Scientist: The target is an antitoxin with this sequence: MKKIKGIEINPKIMFGKPVIAGTRIPVYLILDLLADGITRKEIIQDYYPSLTEEDVNAALKYGAKVIQNEEIKFVEKPEKSRIASL

The starting minibinder is: GVKEFFEKYVSKVDAGMSPAEIAEIASQAAVQFDEENPDDDEGLEAMDLIVYGFQSVAFGDEAGLEETLNRMKENFPDASAALVEKLKALQ

Predicted complex (target, then binder):
Amino acid sequence: MKKIKGIEINPKIMFGKPVIAGTRIPVYLILDLLADGITRKEIIQDYYPSLTEEDVNAALKYGAKVIQNEEIKFVEKPEKSRIASL
Amino acid sequence: GVKEFFEKYVSKVDAGMSPAEIAEIASQAAVQFDEENPDDDEGLEAMDLIVYGFQSVAFGDEAGLEETLNRMKENFPDASAALVEKLKALQ
Repeated sequence: MKKIKGIEINPKIMFGKPVIAGTRIPVYLILDLLADGITRKEIIQDYYPSLTEEDVNAALKYGAKVIQNEEIKFVEKPEKSRIASL
Repeated sequence: GVKEFFEKYVSKVDAGMSPAEIAEIASQAAVQFDEENPDDDEGLEAMDLIVYGFQSVAFGDEAGLEETLNRMKENFPDASAALVEKLKALQ
């Protein structure tokens, strides 16, 4: 299992979703807040007072690392309808 | 157990609170549960569903809320009724 400093991935915590270490705060929620224009300071002051700026930065680094290591495969087959209900 | 933690930490959540306040309360309750009940893996899973549900409502994650409601009803029916009512009331 890959580890990023400050990020925990544990199947017994939040169903294995990447979280800020020591919390139940998923990385994707931090990234969503940042994408909506919420600043790191606002995340800490108004959403998650227990986090540090380093925690928010760790979420960003995790996302970047995942993208850096991900290989995108383009699939031409039009069978998307079979996966809609899952 | 999970019911006692829900009553102690989460039943006090109401629509007057911001979504962020609601999510933080649920997250803190799950962390506390894990500290007090380190060997109760089923209980922790239920608490993490509570966290996921409140976070989903707080951030408008409709798919996450649907997953939460379905998993609570399937896996924790006796512990879930007040949570399901609470989550639906906050939508």

Colleague: All the structures and binding changes here are computed predictions, not measurements.

Scientist: The first round is Ala30Gly. Ala30, in the binder's second helix, only grazes target Arg24. Does the mutation favour binding or disfavour it?

Colleague: Disfavours it, in the prediction, so the starting design remains the parent sequence. The variant cannot be placed reliably on the target. With so little contact at stake, glycine may act by loosening the helix.

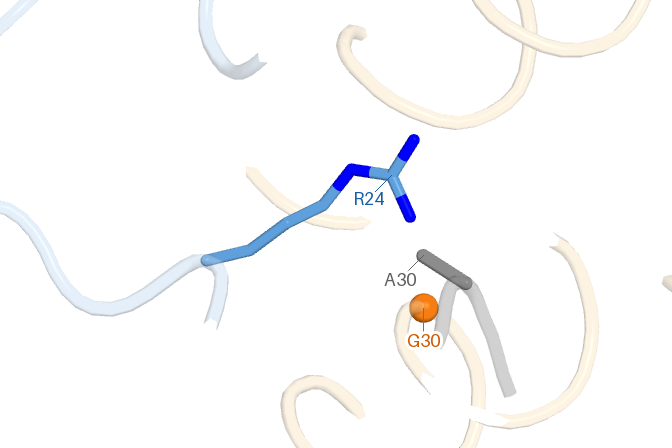
Ala30Gly beside target Arg24, with the old side chain in gray, the new in orange and the target in blue. Each close-up shows one of several predicted models, with close polar atoms joined by dashes; some don't hold up in repeat predictions, and the text doesn't count them.

Scientist: In the binder's third helix, Asp48 lies against target Met14 and Phe15, hydrogen-bonds to the Met14 backbone and forms a salt bridge with target Arg24. Arg71, in the binder's fourth helix, also touches Phe15. If Asp48Val/Arg71Tyr were the only difference, would binding remain the same?

Colleague: No, predicted binding drops sharply, and no dependable pose emerges. Valine cannot make aspartate's polar contacts, though either mutation could be responsible.

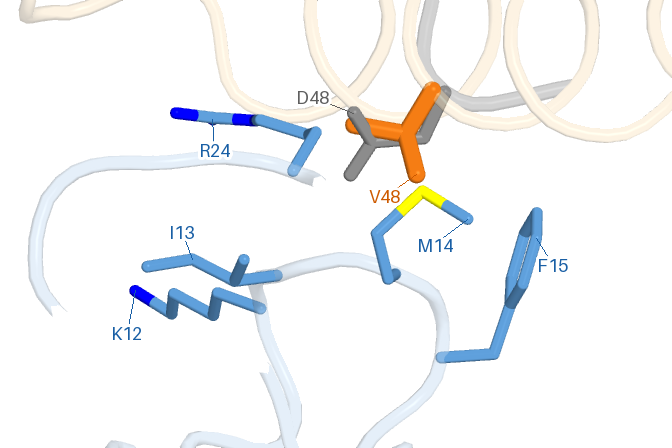
Asp48Val among target Lys12, Ile13, Met14, Phe15 and Arg24.

Scientist: Binder Ala23 brushes target Tyr48, and binder Asp41 rests on target Lys12 in a salt bridge. Would binding be better or worse after Ala23Lys/Asp41His?

Colleague: Neither, it is predicted to be similar, so the parent sequence stays. The binder shifts, and its Lys23 pairs with target Asp32 and Asp36, while the bridges from binder positions 41 and 34 to target Lys12 and Arg24 disappear. Gains and losses may cancel.

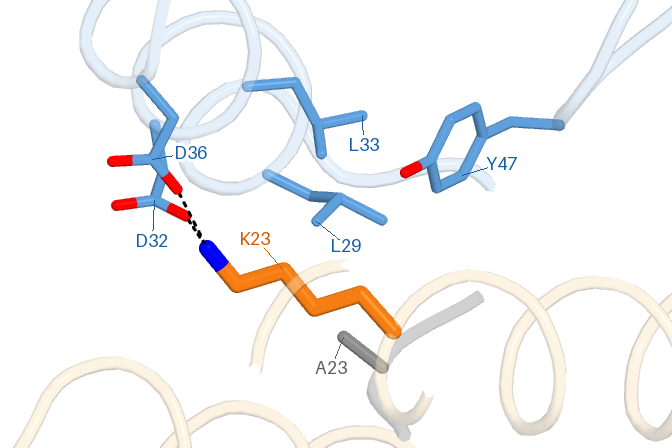
Ala23Lys with target Leu29, Asp32, Leu33, Asp36 and Tyr47.

Scientist: Binder Glu45, in the third helix, hardly reaches target Phe15. Does Glu45Tyr favour binding or disfavour it?

Colleague: Favours it strongly in the prediction, and this becomes the parent sequence. Tyr45 settles against Phe15, whose ring probably suits an aromatic neighbour better than a carboxylate. Binder Tyr52 also gains a hydrogen bond to target Tyr28, and binder Glu67 a salt bridge to target Lys17, although binder Val51 eases off target Met14.

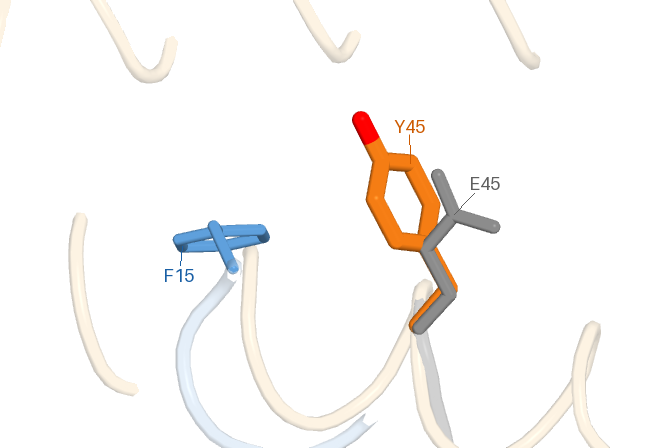
Glu45Tyr beside target Phe15.

Scientist: Binder Leu44 skims target Lys12 and Arg24. Binder Tyr52 contacts target Met14, Phe15, Lys17 and Tyr28. With Leu44Val/Tyr52Arg, would binding remain the same?

Colleague: No, it is expected to fall steeply, with no reliable pose. Arginine would put a positive charge near target Lys17, a plausible cause, though the valine's effect isn't separated.

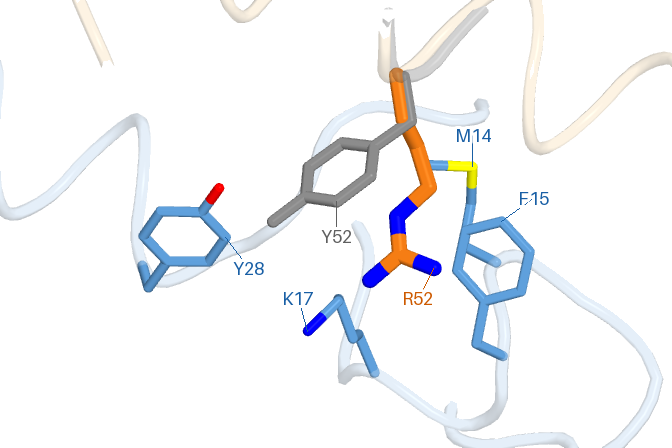
Tyr52Arg with target Met14, Phe15, Lys17 and Tyr28.

Scientist: Binder Asp34 and Asp48 both pair with target Arg24, and Asp48 also holds the backbone of target Met14. Is binding better or worse after Asp34Glu/Asp48Tyr?

Colleague: Much worse, as modelled, and the binder's placement is uncertain. Glutamate keeps the charge at 34, so I suspect the bulky, neutral tyrosine at 48 more.

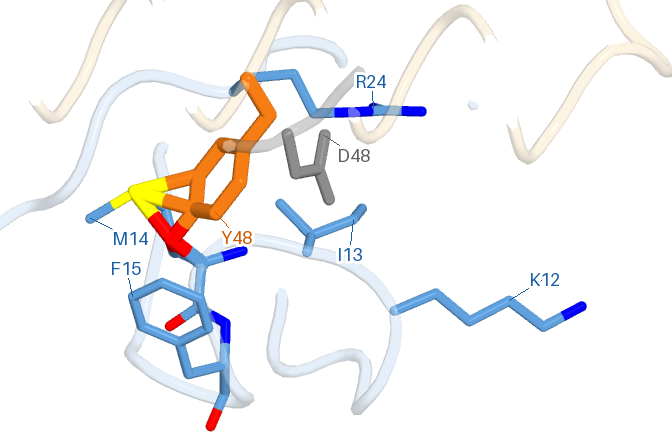
Asp48Tyr among target Lys12, Ile13, Met14, Phe15 and Arg24.

Scientist: Binder Leu49 leans on target Phe15, while binder Tyr52 spans target Met14, Phe15, Lys17 and Tyr28. Does Leu49Thr/Tyr52Gly favour binding or disfavour it?

Colleague: Neither, it seems from the prediction, and the pair isn't kept. Thr49 still touches Phe15, Gly52 just grazes Met14, and binder Val51 regains its contact with Met14. That may compensate in part, and the large ring at 52 appears dispensable here.

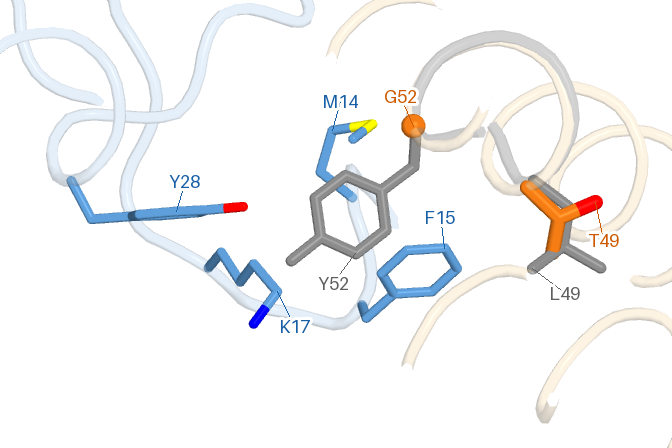
Leu49Thr/Tyr52Gly with target Met14, Phe15, Lys17 and Tyr28.

Scientist: Binder Leu44 has only glancing contact with target Lys12 and Arg24. If Leu44Ile were the only difference, would binding remain the same?

Colleague: Yes, computed binding is about the same, so the parent sequence stands. Ile44 brushes target Lys12 and Ile13, and binder Asp41 no longer rests against Lys12. A similar side chain at such a marginal contact probably matters little.

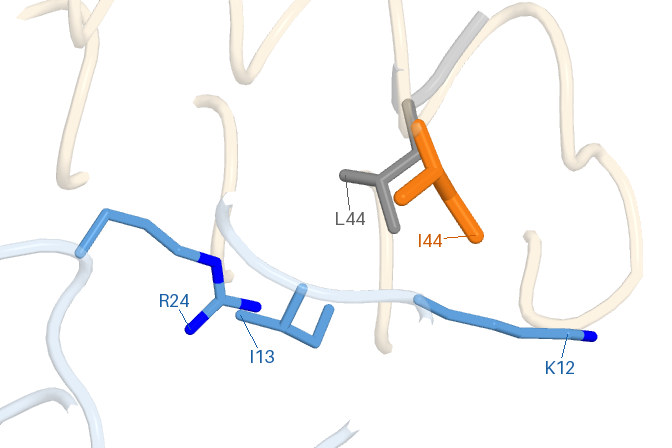
Leu44Ile near target Lys12, Ile13 and Arg24.

Scientist: Binder Asp34 pairs with the charge of target Arg24, and binder Gln55 hydrogen-bonds to that residue's backbone. Would binding be better or worse after Asp34Asn/Gln55Glu?

Colleague: Far worse, by prediction. The pose moves, Asn34 has no lasting contact, and Glu55 lies against target Leu29. Glutamate cannot donate a hydrogen bond as glutamine's amide can, which may matter, but both links to Arg24 go together.

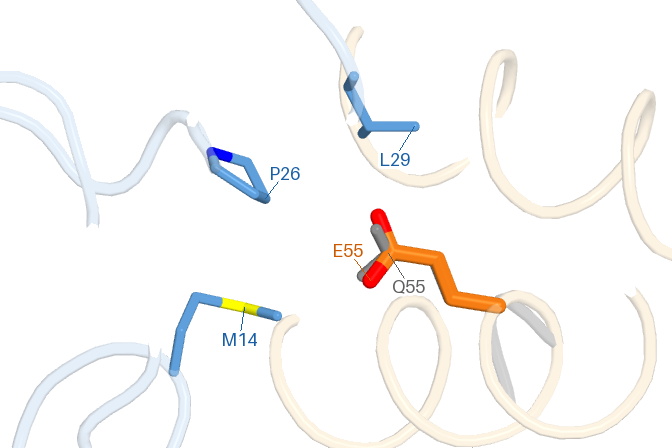
Gln55Glu with target Met14, Pro26 and Leu29.

Scientist: Binder Tyr52 hydrogen-bonds to target Tyr28, and binder Gln55 to the backbone of target Arg24. Does Tyr52Asn/Gln55Asn favour binding or disfavour it?

Colleague: Disfavours it heavily in the prediction, leaving no trustworthy pose. Since position 52 tolerates glycine, losing the ring seems an incomplete explanation. Asparagine may be too short at 55, or too polar for the surroundings of 52.

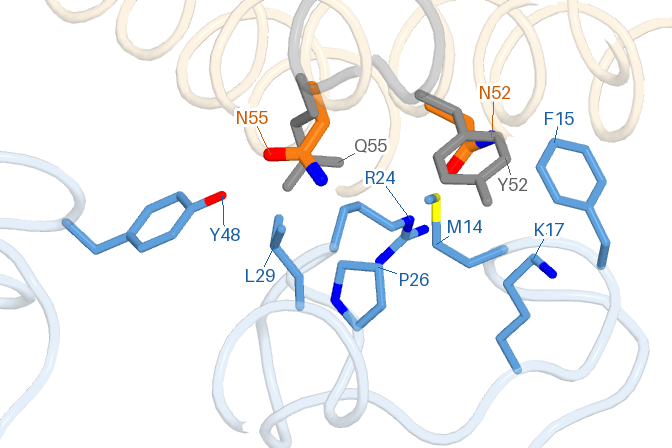
Tyr52Asn/Gln55Asn with target Met14, Phe15, Lys17, Arg24, Pro26, Leu29 and Tyr48.

Scientist: Binder Glu67, in the fourth helix, forms a salt bridge with target Lys17. With Glu67Asp alone, would binding remain the same?

Colleague: Yes, roughly, as predicted, and Glu67 stays. The shorter aspartate loses the bridge and binder Tyr52 leaves target Tyr28, while binder Val51 and Gln55 meet target Met14 and Pro26, respectively. The bridge seems to be optional.

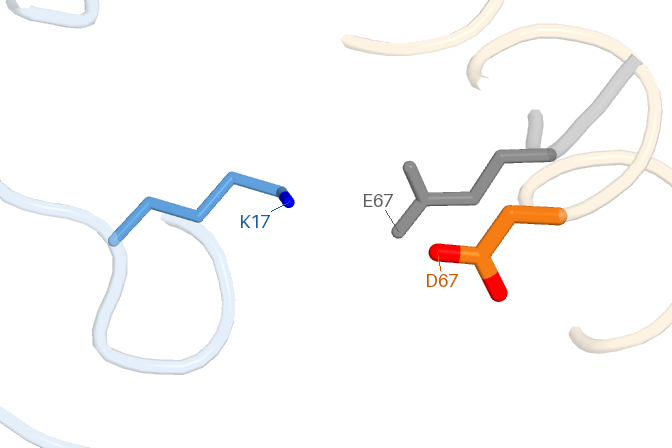
Glu67Asp beside target Lys17.

Scientist: Binder Val51 lightly touches target Met14 and Arg24, and binder Arg71 lies against target Phe15. Is binding better or worse after Val51Ile/Arg71Asn?

Colleague: Much worse, the prediction says. Ile51 makes fuller contact with Met14 and Arg24, but Asn71 loses Phe15, and binder Glu67 loses its bridge. Removing arginine's long side chain from that ring is the likelier cause, though isoleucine could contribute.

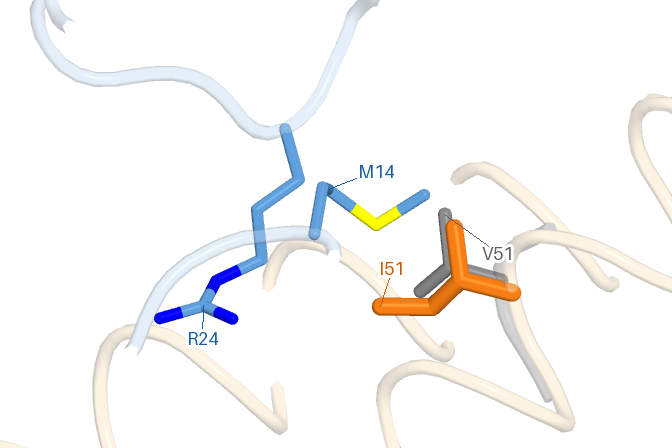
Val51Ile with target Met14 and Arg24.

Scientist: Binder Tyr52 contacts target Met14, Phe15 and Lys17 and hydrogen-bonds to target Tyr28. Binder Phe59 sits among target Leu29, Leu33, Tyr47 and Tyr48. Does Tyr52Phe/Phe59Ala favour binding or disfavour it?

Colleague: Favours it, as modelled, and both mutations enter the parent sequence. Phe52 gives up the hydrogen bond but keeps its neighbours and adds target Pro26, while Ala59 merely brushes Leu29. Binder Glu24 and Val51 pick up target Pro49 and Met14, respectively. A nonpolar ring may suit this largely hydrophobic patch, or less bulk at 59 may let the helix settle, so neither gets sole credit.

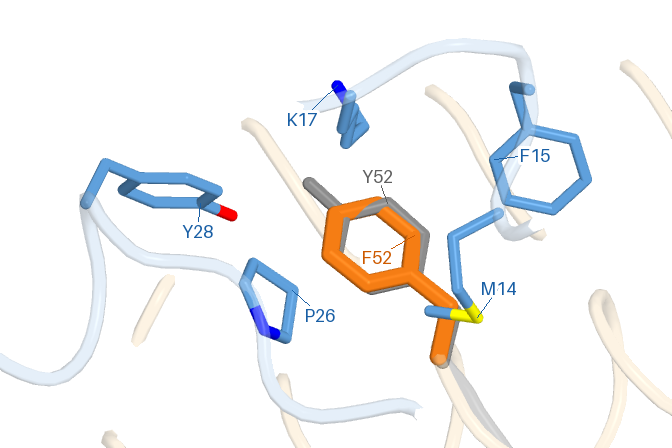
Tyr52Phe with target Met14, Phe15, Lys17, Pro26 and Tyr28.

Scientist: Binder Phe52 now occupies that patch, and binder Asp41 pairs with target Lys12. If Asp41Tyr/Phe52Lys were the only difference, would binding remain the same?

Colleague: No, a large decrease is predicted, without a settled pose. As with arginine, lysine at 52 may be repelled by target Lys17 and fit poorly among hydrophobic neighbours. Losing the acid at 41 could add to that.

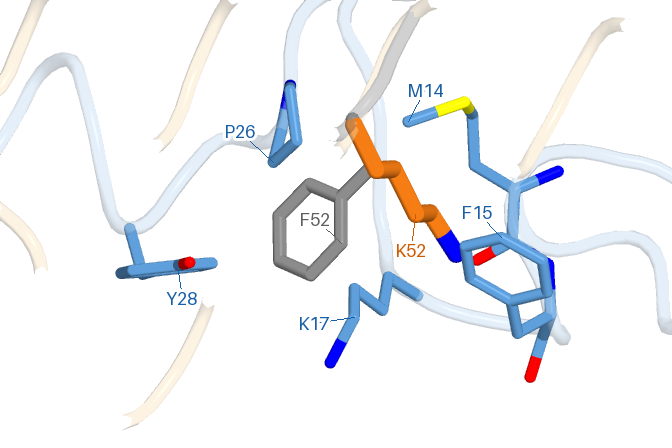
Phe52Lys with target Met14, Phe15, Lys17, Pro26 and Tyr28.

Scientist: Binder Asp48 engages target Met14, Phe15 and Arg24, and binder Val51 touches Met14. Would binding be better or worse after Asp48Ile/Val51Met?

Colleague: Far worse in the prediction, with no convincing placement. Methionine might crowd the site, but the recurring pattern suggests that Asp48's salt bridge and backbone hydrogen bond are hard to replace.

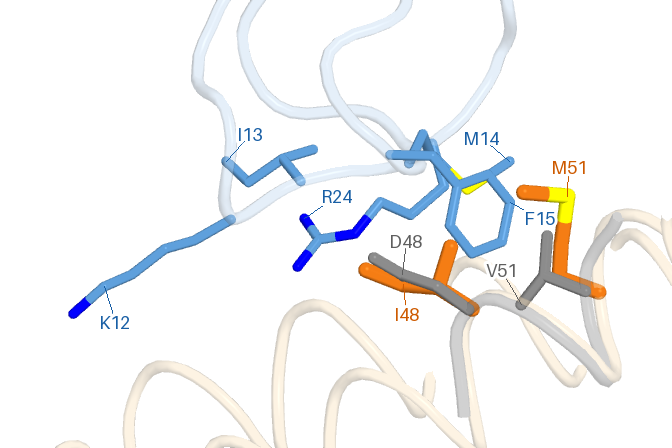
Asp48Ile/Val51Met among target Lys12, Ile13, Met14, Phe15 and Arg24.

Scientist: Binder Asp34 makes the other salt bridge to target Arg24. Does Asp34Ala favour binding or disfavour it?

Colleague: Neither, going by the prediction, so Asp34 stays. Ala34 hardly reaches Arg24, whose charge is perhaps adequately met by binder Asp48. This suggests that the earlier losses involving position 34 owe more to the accompanying mutations at 48 and 55.

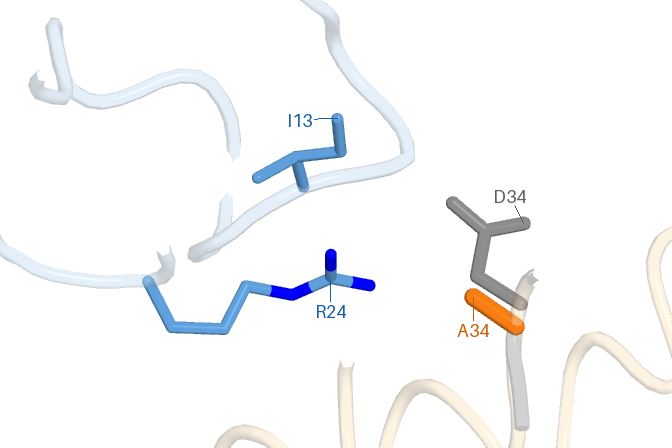
Asp34Ala near target Ile13 and Arg24.

Scientist: Binder Arg71 rests on target Phe15. With Arg71Trp alone, would binding remain the same?

Colleague: No, computed binding falls sharply, and no pose is dependable. This isolates position 71. A rigid, bulky indole may not fit where flexible arginine does, or the charge may matter; the contacts don't settle which.

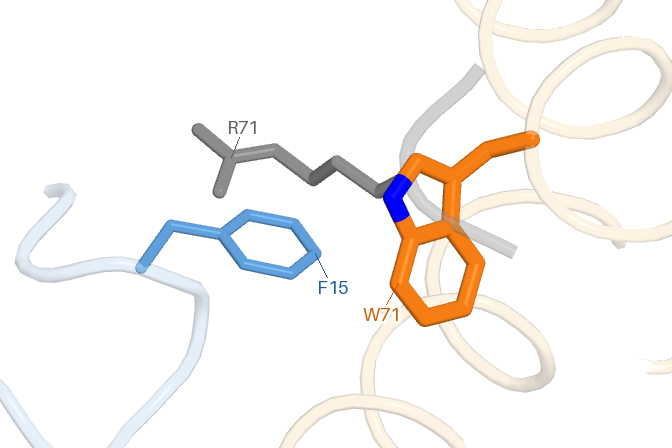
Arg71Trp beside target Phe15.

Scientist: Binder Ala30 grazes target Arg24, and binder Arg71 still contacts target Phe15. Is binding better or worse after Ala30Ile/Arg71Glu?

Colleague: Much worse, as predicted. In a shifted pose, Ile30 presses on Arg24, binder Asp34 loses its bridge, and Glu71 makes no consistent contact. Losing arginine again looks costly, though isoleucine's bulk might also displace the binder.

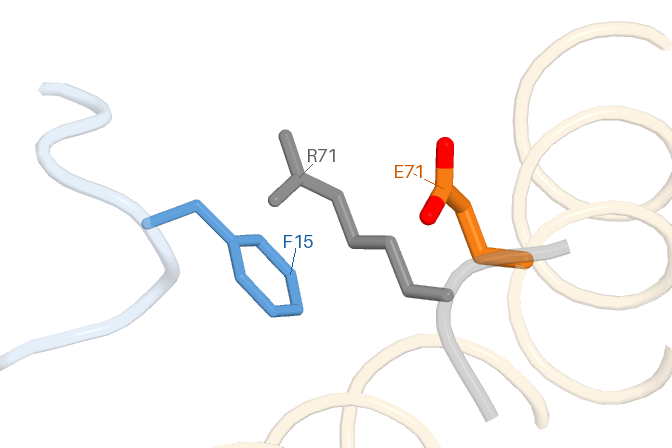
Arg71Glu beside target Phe15.

Scientist: Binder Val51 touches target Met14, while Val84, in the binder's fifth helix, has no regular target contact. Does Val51Thr/Val84Ala favour binding or disfavour it?

Colleague: Favours it, according to the prediction, and both are kept. Thr51, similar to valine in shape, still touches Met14, and Ala84 remains out of contact. The contacts don't explain the gain or show which mutation supplies it.

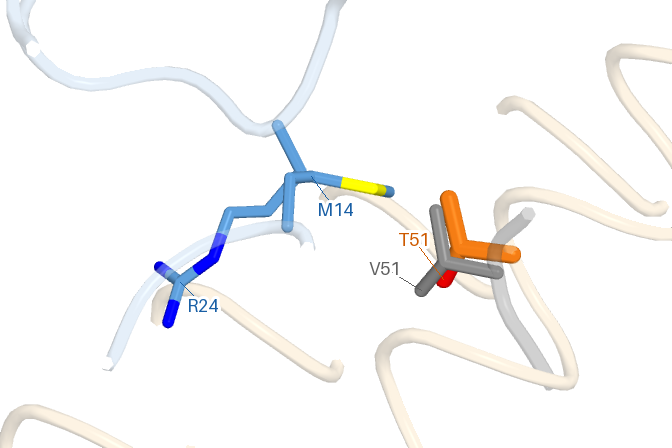
Val51Thr with target Met14 and Arg24.

Scientist: Which design comes out best overall?

Colleague: The one carrying Glu45Tyr/Val51Thr/Tyr52Phe/Phe59Ala/Val84Ala. It has a confidently modelled interface and is predicted to bind far better than the start. Its sequence is: GVKEFFEKYVSKVDAGMSPAEIAEIASQAAVQFDEENPDDDEGLYAMDLITFGFQSVAAGDEAGLEETLNRMKENFPDASAALAEKLKALQ

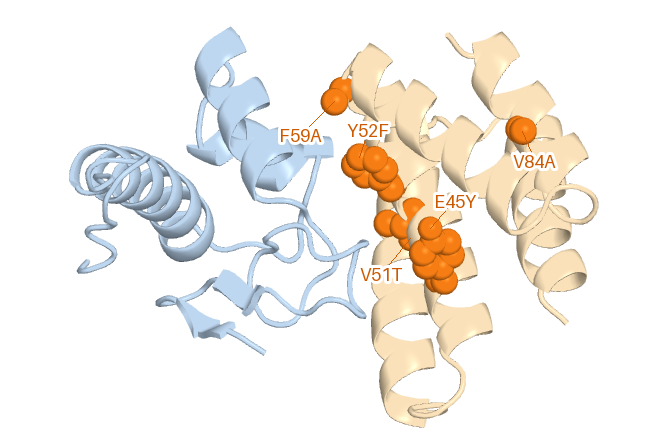
The final complex, with the target pale blue, the binder pale orange and side chains that differ from the start as orange spheres.

Scientist: So what does this target want from a binder?

Colleague: The predictions favour a third helix laid across target Met14, Phe15 and Arg24. They favour aspartate at binder position 48, where it engages all three, and glutamine at 55 to hydrogen-bond to the Arg24 backbone, although both preferences are inferred from paired mutations. Around target Phe15, they favour tyrosine at binder position 45, the clearest single gain, and arginine at 71. Phenylalanine at 52 is favoured together with alanine at 59, as is threonine at 51 with alanine at 84.

The salt bridges from binder Asp34, Asp41 and Glu67 look more negotiable. The predictions argue against replacing binder Asp48, Gln55 or Arg71, putting glycine at 30, or placing a positive charge at 52, beside target Lys17.